The difficulty of this site is that it is greasy and charged at once. A strand at the start of the target offers backbone for pairing and oily side chains for burial, but acidic and basic residues sit close by, so a binder must cover the grease without setting like charges against each other.

The target is a family 3 carbonic anhydrase from Pseudomonadota, possibly one domain of the full protein. The structures and the binding effects described here were all computed; none was measured.

Target sequence: MIYELDGIAPELAEDTWVAPDANLIGRVVLEAGASVWFGATLRGDNEEIRIGVGSNVQENSVFHTDMGYPLQVGRDCTIGHKAMLHGCTIGDGSLIGSGGDGAQWRADRAGVPESGPVR

The binder is a 90-residue minibinder.

Starting design: WSEEEMREVVKEFVEKLKEILEEEEDGIYRLSKKALKELAEEIFEKLGLHNPDEEDVYEVELYLIMVLSDEEAYEEEMIEVLEEIREELQ

Computed backbone of the complex, before any changes:
Amino acid sequence: MIYELDGIAPELAEDTWVAPDANLIGRVVLEAGASVWFGATLRGDNEEIRIGVGSNVQENSVFHTDMGYPLQVGRDCTIGHKAMLHGCTIGDGSLIGSGGDGAQWRADRAGVPESGPVR
Amino acid sequence: WSEEEMREVVKEFVEKLKEILEEEEDGIYRLSKKALKELAEEIFEKLGLHNPDEEDVYEVELYLIMVLSDEEAYEEEMIEVLEEIREELQ
């Protein structure tokens, strides 16, 4: 689902894909060939979330930002499922494993389907 | 609060979220930061959970959206989050 937040909507470039139940909220930019997979939520409510060329955000990952701390994913990255990223910069060609962190927002509480983001 | 009672509150507030959303052309939903925050704060009031911090409110805001998009995937997770917040505020 795509949300315009206070007049700011996500921007999707060519050849992008967003799963039907993924949530893109506010100031989110998907560069060419980027993809966001099932159940992932990108919350660009404070600063921009930018997903670089050809990068993928796998299932049920949660991204958000703080004032002064945009989230930027470089090109050709793979962000593993249930990753919790917060206001960080991921360099080109990076692989973030499943359940990986990059400045978590209460990840131990937010990722609790039963045991938190221990994956 | 029983798990079933919390589930009913979650369902009630997901419906309230649907009421404040306006679908634009091409399936884009309009959302206000203020309205979403106030809705999340109402959940805490409904459950009798006083003085949640900003992180608690922000997390509940997130789960309202996630449950709206996929109730089967996220409803139980939201209930668990609310129970954890209750334990911290008690």
């Amino acid at each position: 689902m795509i949300y315009e937040l206070d007049g700011i909507a996500p921007e999707l470039a060519e050849d992008t894909w967003v799963a039907p139940d993924a949530n893109l909220i506010g100031r989110v930019v998907l560069e060419a060939g980027a993809s966001v997979w099932f159940g992932a939520t990108l919350r660009g409510d404070n600063e921009e979330i930018r997903i670089g060329v050809g990068s993928n955000v796998q299932e049920n990952s949660v991204f958000h930002t703080d004032m002064g701390y945009p989230l930027q994913v470089g090109r050709d990255c793979t962000i593993g499922h249930k990753a919790m990223l917060h206001g960080c910069t991921i360099g080109d060609g990076s692989l973030i494993g499943s359940g990986g962190d990059g400045a978590q927002w209460r990840a131990d509480r937010a990722g609790v389907p039963e045991s938190g983001p221990v994956r | 609060w029983s798990e079933e009672e919390m589930r009913e509150v979650v369902k009630e507030f997901v419906e309230k979220l649907k009421e404040i959303l306006e679908e634009e052309e091409d399936g884009i939903y309009r959302l206000s930061k203020k309205a979403l925050k106030e809705l999340a704060e109402e959940i805490f009031e409904k459950l009798g959970l006083h003085n949640p911090d900003e992180e608690d409110v922000y997390e509940v805001e997130l789960y309202l959206i996630m449950v709206l998009s996929d109730e089967e995937a996220y409803e139980e997770e939201m209930i668990e989050v609310l129970e954890e917040i209750r334990e911290e505020l008690q």

In the starting model, binder strand 2 (I28 to L31) lay along target residues M1 to D6, with Y29 and L31 sharing backbone hydrogen bonds with that strand. Binder helix 3 crossed Y3, N23, I25, T41, R43 and V62, while Y74 on helix 4 reached G39 and N60. This was the first working design.

Mutant 1: D26G/L31I/S69G

The replacements fell in a loop, in strand 2 and on helix 3. D26 had no steady target contact. L31 packed against target Y3 and L5 and paired its backbone with E4 and D6, while S69 hydrogen-bonded to N23. The mutant ranked far worse in the predictions, and the working design stayed as it was. The model gave no trustworthy placement, so new contacts could not be read. Two added glycines may have made the binder too flexible.

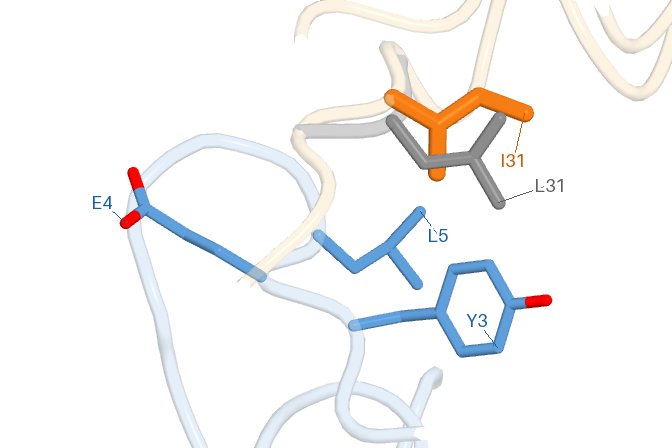
L31I beside target Y3, E4 and L5, with the old side chain gray, the new one orange and the target's residues blue. These views use one predicted model apiece and draw its polar contacts as dashes; the text goes by what most predictions agree on, which may be fewer bonds.

Mutant 2: L31I/E80M/E88F

L31I returned, now with two replacements on helix 4, where neither E80 nor E88 steadily touched the target. Predicted binding was reduced, and none of the three was kept. I31 held its backbone pairing but lost its packing on Y3 and L5; M80 and F88 still made no steady contact. Isoleucine is as oily as leucine but branches differently, which may have suited this spot less well.

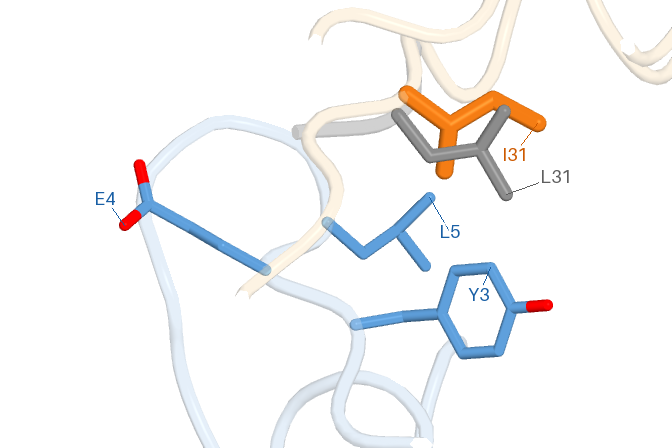
L31I in strand 2, next to target Y3, E4 and L5.

Mutant 3: L31H/K33Y/D56Y

L31 was again the leucine over Y3 and L5. K33, at the start of helix 2, packed on L5, D6 and D45, with its backbone bonded to D6 and its side chain to the backbone of D45. D56, on helix 3, had no steady contact. The mutant was predicted to destabilize the complex by a large margin, and the working design was unchanged. No reliable pose emerged, so the contacts could not explain the result. Putting a more polar histidine in an oily spot may have contributed.

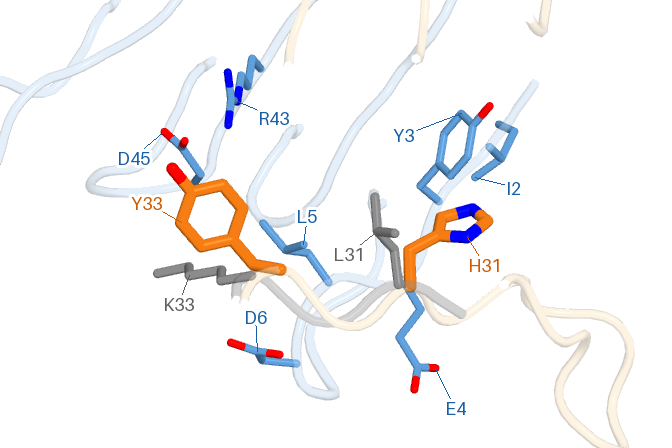
L31H and K33Y laid onto the earlier design's pose, near target I2, Y3, E4, L5, D6, R43 and D45.

Mutant 4: L62T/D70N

L62, on helix 3, packed on target T41 and V62. D70, in the loop after that helix, sat close to D21, an acid near an acid. This mutant ranked better in the predictions, and both replacements were carried forward. T62 turned to R43, packing on it and hydrogen-bonding to it, and N70 hydrogen-bonded to D21. Elsewhere, M66 came to pack on T41 and E77 formed a salt bridge with K82. Removing the repulsion at D21 is a likely contributor, though the two changes were not separated.

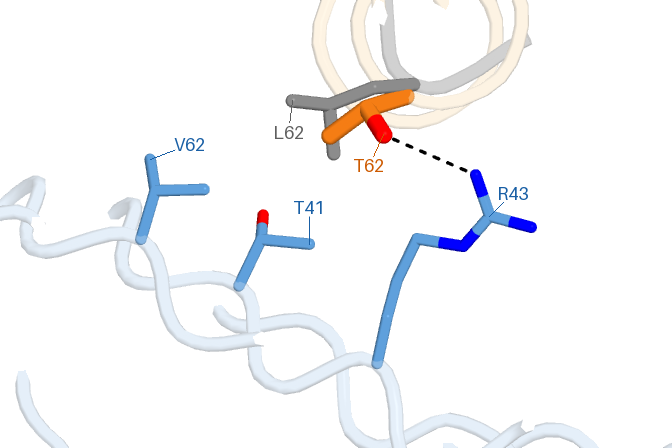
L62T on helix 3, near target T41, R43 and V62.

Mutant 5: K37H/Y58E/L68H

K37, on helix 2, had no steady contact. Y58, on helix 3, packed on R43, D45 and H64 and hydrogen-bonded to R43 and D45. L68, further along that helix, packed on M1. Predicted binding was reduced, and the working design stood. E58 kept only its backbone bond to R43 and packing on H64, and now lay near the acid D66. H68 still packed on M1 and gained a hydrogen bond to Y3. An acid among target acids, in place of an aromatic ring, probably hurt.

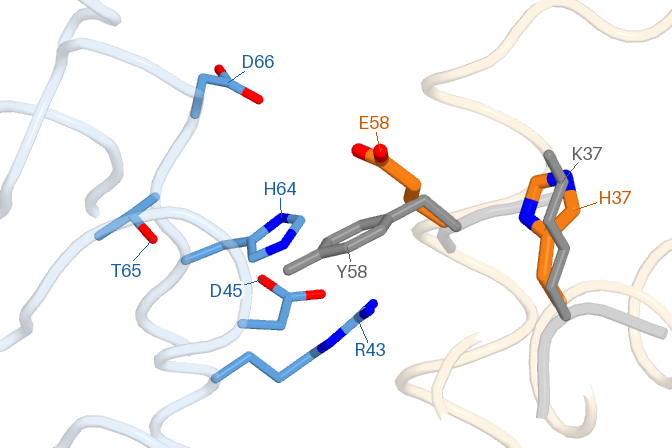
Y58E and K37H, with target R43, D45, H64, T65 and D66.

Mutant 6: N70H/Y74E

N70 was the loop residue bonded to D21. Y74, on helix 4, hydrogen-bonded through its side chain to N60 and to the backbone of G39. The pair ranked worse in the predictions and was dropped. H70 only grazed D21 and N60, and E74 made just slight contact with N60. The lost hydrogen bonds offer a plausible reason.

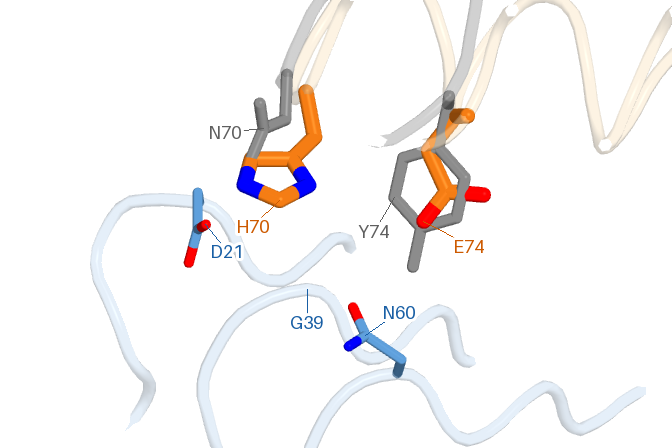
N70H and Y74E, near target D21, G39 and N60.

Mutant 7: A73Q/Y74W

A73, beside Y74 on helix 4, had no steady contact; Y74 still held its bonds to G39 and N60. Predicted binding was about the same, so the working design was retained. W74 gave up the hydrogen bonds but packed on N60, which Q73 also brushed. The larger aromatic surface may have made up for the lost bonds.

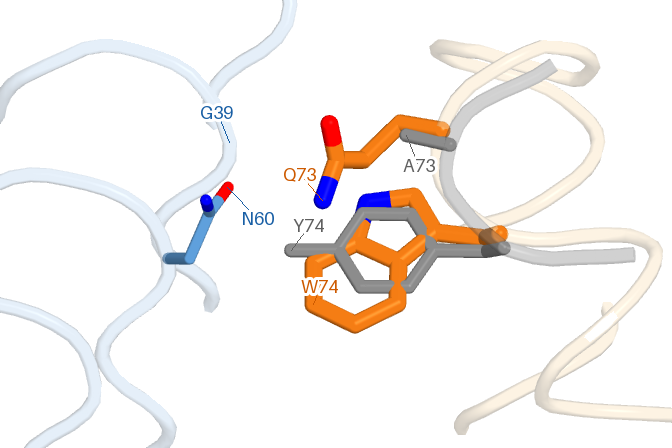
Y74W and A73Q on helix 4, with target G39 and N60.

Mutant 8: L31H/L68Q

Here L31H came without the K33 change. L31 covered Y3 and L5, and L68 packed on M1. The mutant ranked far worse in the predictions, and neither replacement was kept. H31 nonetheless showed the same packing and backbone pairing as leucine, and Q68 hydrogen-bonded to Y3. The contacts therefore did not account for so large a drop; the cost of placing a polar ring in an oily setting is one possibility.

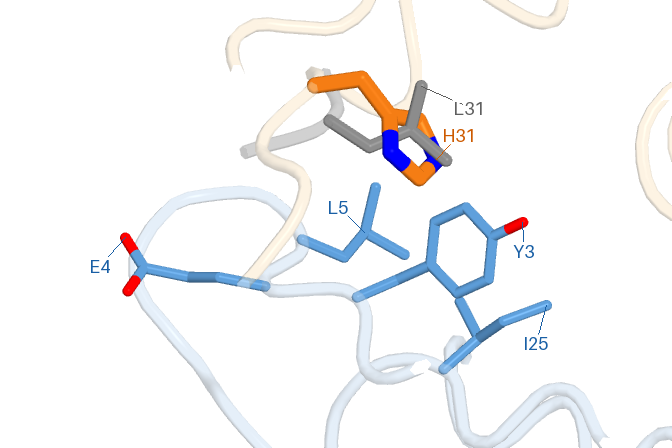
L31H, with target Y3, E4, L5 and I25.

Mutant 9: W1P/E24K

Neither W1, at the binder's start, nor E24, on strand 1, had a steady target contact. The mutant was predicted to stabilize the complex, and both replacements entered the working design. P1 still touched nothing steadily, whereas K24 formed a salt bridge with target E4. Opposite charges attract, so K24 is the likelier contributor, though the pair was tested only together.

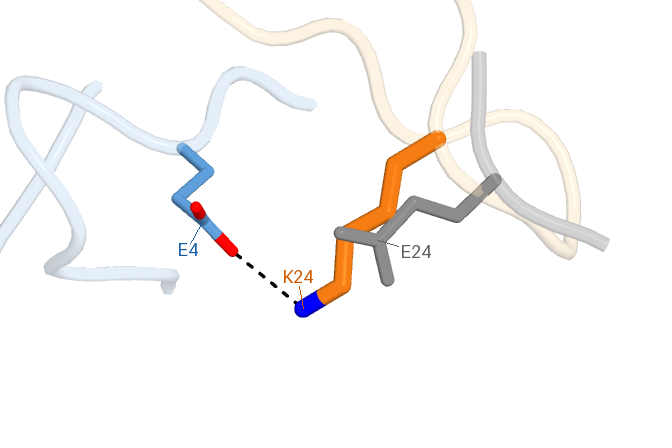
E24K on strand 1, facing target E4.

Mutant 10: L21F/Y29K

L21, in a loop, packed on Y3. Y29, on strand 2, packed on M1 and Y3 and paired its backbone with I2 and E4. Predicted binding was greatly reduced, and the working design held. F21 lost its steady contact with the target, while K29 kept the listed contacts of tyrosine. L31 no longer packed on L5, nor I65 on Y3. This loss of oily contact around Y3 probably mattered.

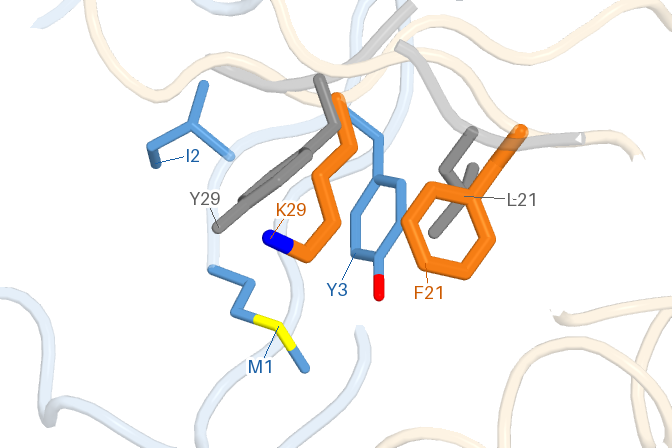
L21F and Y29K, around target M1, I2 and Y3.

Mutant 11: K33S/L68R/Y74H

K33 now packed on L5 and D45, with its backbone bonded to D6 and its side chain to N46. L68 only lightly touched M1 and Y3, and Y74 was bonded to G39 and N60. The mutant ranked better in the predictions, and all three replacements were carried forward. S33 still packed on L5 and added a side-chain hydrogen bond to D6. R68 packed on M1 and hydrogen-bonded to Y3, while H74 made only slight contact. A small polar serine may have fitted well beside D6, but no single change can claim the gain.

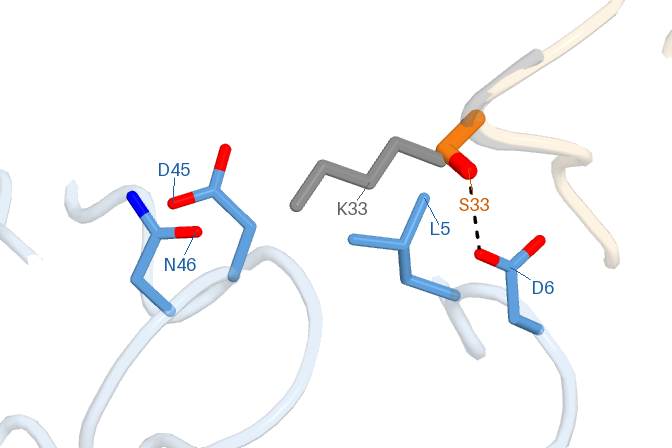
K33S at the start of helix 2, near target L5, D6, D45 and N46.

Mutant 12: E61R/E77H

Both glutamates made salt bridges: E61, on helix 3, with R43, and E77, on helix 4, with K82. The double replacement was predicted to destabilize the complex strongly, and the working design was kept. The model found no dependable pose to read. R61 would have set positive charge near R43, a likely source of repulsion.

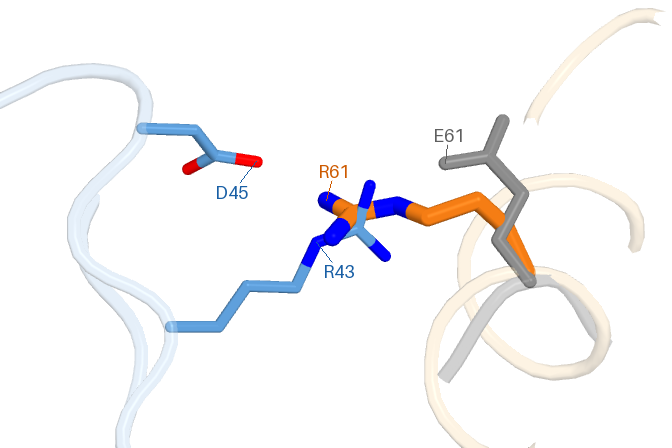
E61R laid onto the earlier design's pose, near target R43 and D45.

Mutant 13: L31I/T62M/R68K

L31 packed on Y3 and L5, T62 hydrogen-bonded to R43, and R68 packed on M1 and bonded to Y3. Predicted binding was reduced, and the working design did not change. I31 kept L5 but lost Y3, M62 packed on R43 without the hydrogen bond, and K68 barely reached M1 and Y3. Weaker contact with Y3 from two positions may explain part of the decline.

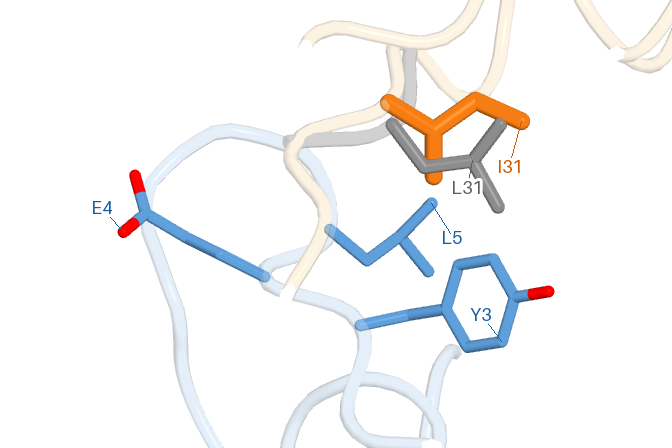
L31I in the later working design, beside target Y3, E4 and L5.

Mutant 14: K24E/Y58E

This mutant restored the original E24 and put glutamate at 58 again. K24 held the salt bridge with E4; Y58 packed on R43, D45 and H64 and hydrogen-bonded to D45. The mutant ranked worse in the predictions, and K24 and Y58 stayed. E24 had no steady contact, and E58 lost R43 packing and all contact with D45. Losing K24's attraction to E4 probably contributed.

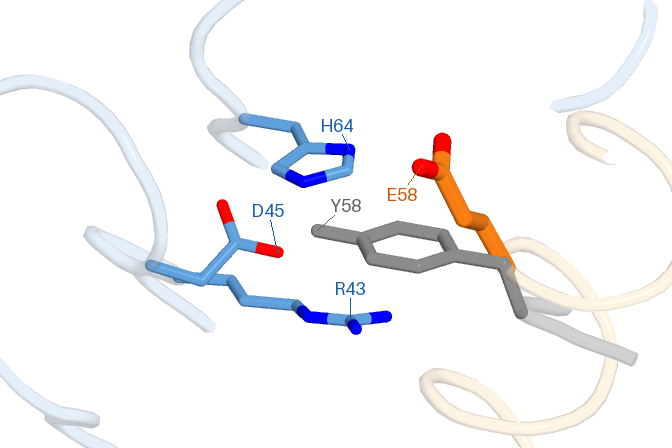
Y58E on helix 3, with target R43, D45 and H64.

Mutant 15: Y58E/T62I/E84L

Y58 and T62 had the R43-centered contacts already described, and E84, on helix 4, had no steady contact. The mutant was predicted to destabilize the complex, so nothing was carried forward. E58 lost its earlier contacts and sat near D66, I62 packed on R43 and V62, and L84 touched nothing steadily. Acid near acid again offers a reasonable explanation.

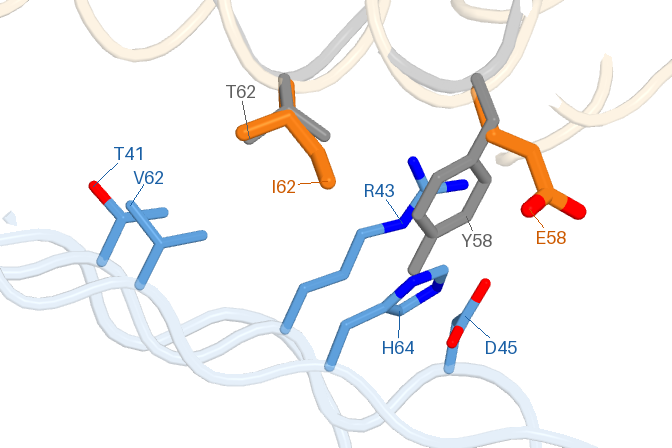
Y58E and T62I, with target T41, R43, D45, V62 and H64.

Mutant 16: L31A/N70D

L31 covered Y3 and L5, and N70 packed on D21 and hydrogen-bonded to it. Predicted binding was reduced, and both original residues stayed. A31 kept the backbone pairing but lost the packing, and D70 brought back the like charge near D21. Alanine is probably too small to cover Y3 and L5.

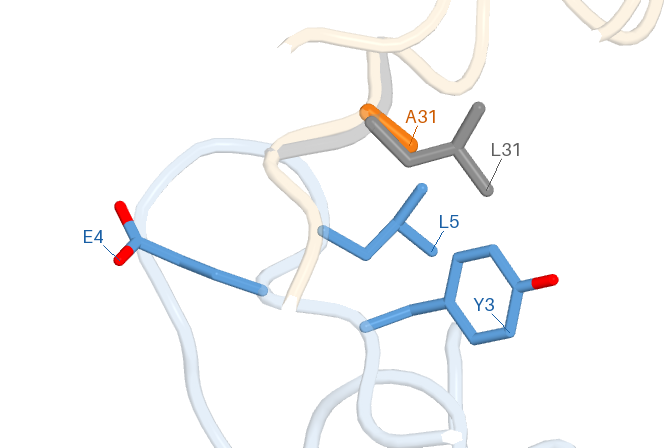
L31A in strand 2, near target Y3, E4 and L5.

The final design

The best design was therefore the one set by mutant 11, carrying W1P, E24K, K33S, L62T, L68R, D70N and Y74H. It ranked far better than the start in the predictions, with a confidently modelled interface.

Final design: PSEEEMREVVKEFVEKLKEILEEKEDGIYRLSSKALKELAEEIFEKLGLHNPDEEDVYEVETYLIMVRSNEEAHEEEMIEVLEEIREELQ

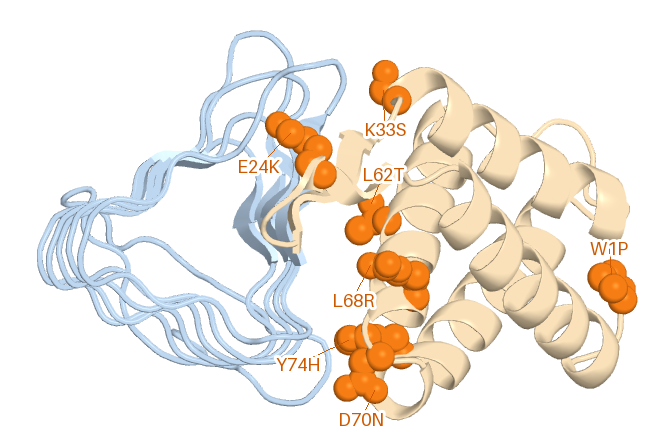
The whole final complex, with the target pale blue, the binder pale orange and the side chains changed from the start shown as orange spheres.

What this target wants from a binder

The predictions favored an oily strand against the target's first residues. Position 31 called for leucine: isoleucine, alanine and histidine all ranked worse, though always alongside other changes. L21 and Y29 were best left alone, although they were only tested together.

Around that core, charge needed matching. Lysine at 24 suited E4, and glutamates at 61 and 77 suited R43 and K82. Tyrosine at 58 was favored over glutamate in three separate combinations, near D45 and D66. At 70, asparagine was favored over aspartate and histidine beside D21.

Elsewhere the evidence was looser. Threonine at 62 was favored over leucine, methionine and isoleucine, and arginine at 68 did better than the alternatives, but only in mixed sets. Serine at 33 and histidine at 74 arrived together with R68, so their separate worth stayed unknown; tryptophan at 74, paired with A73Q, made little difference. Above all, the predictions advised against placing acids near D21, D45 or D66, a positive charge near R43, or a polar or undersized side chain over Y3 and L5.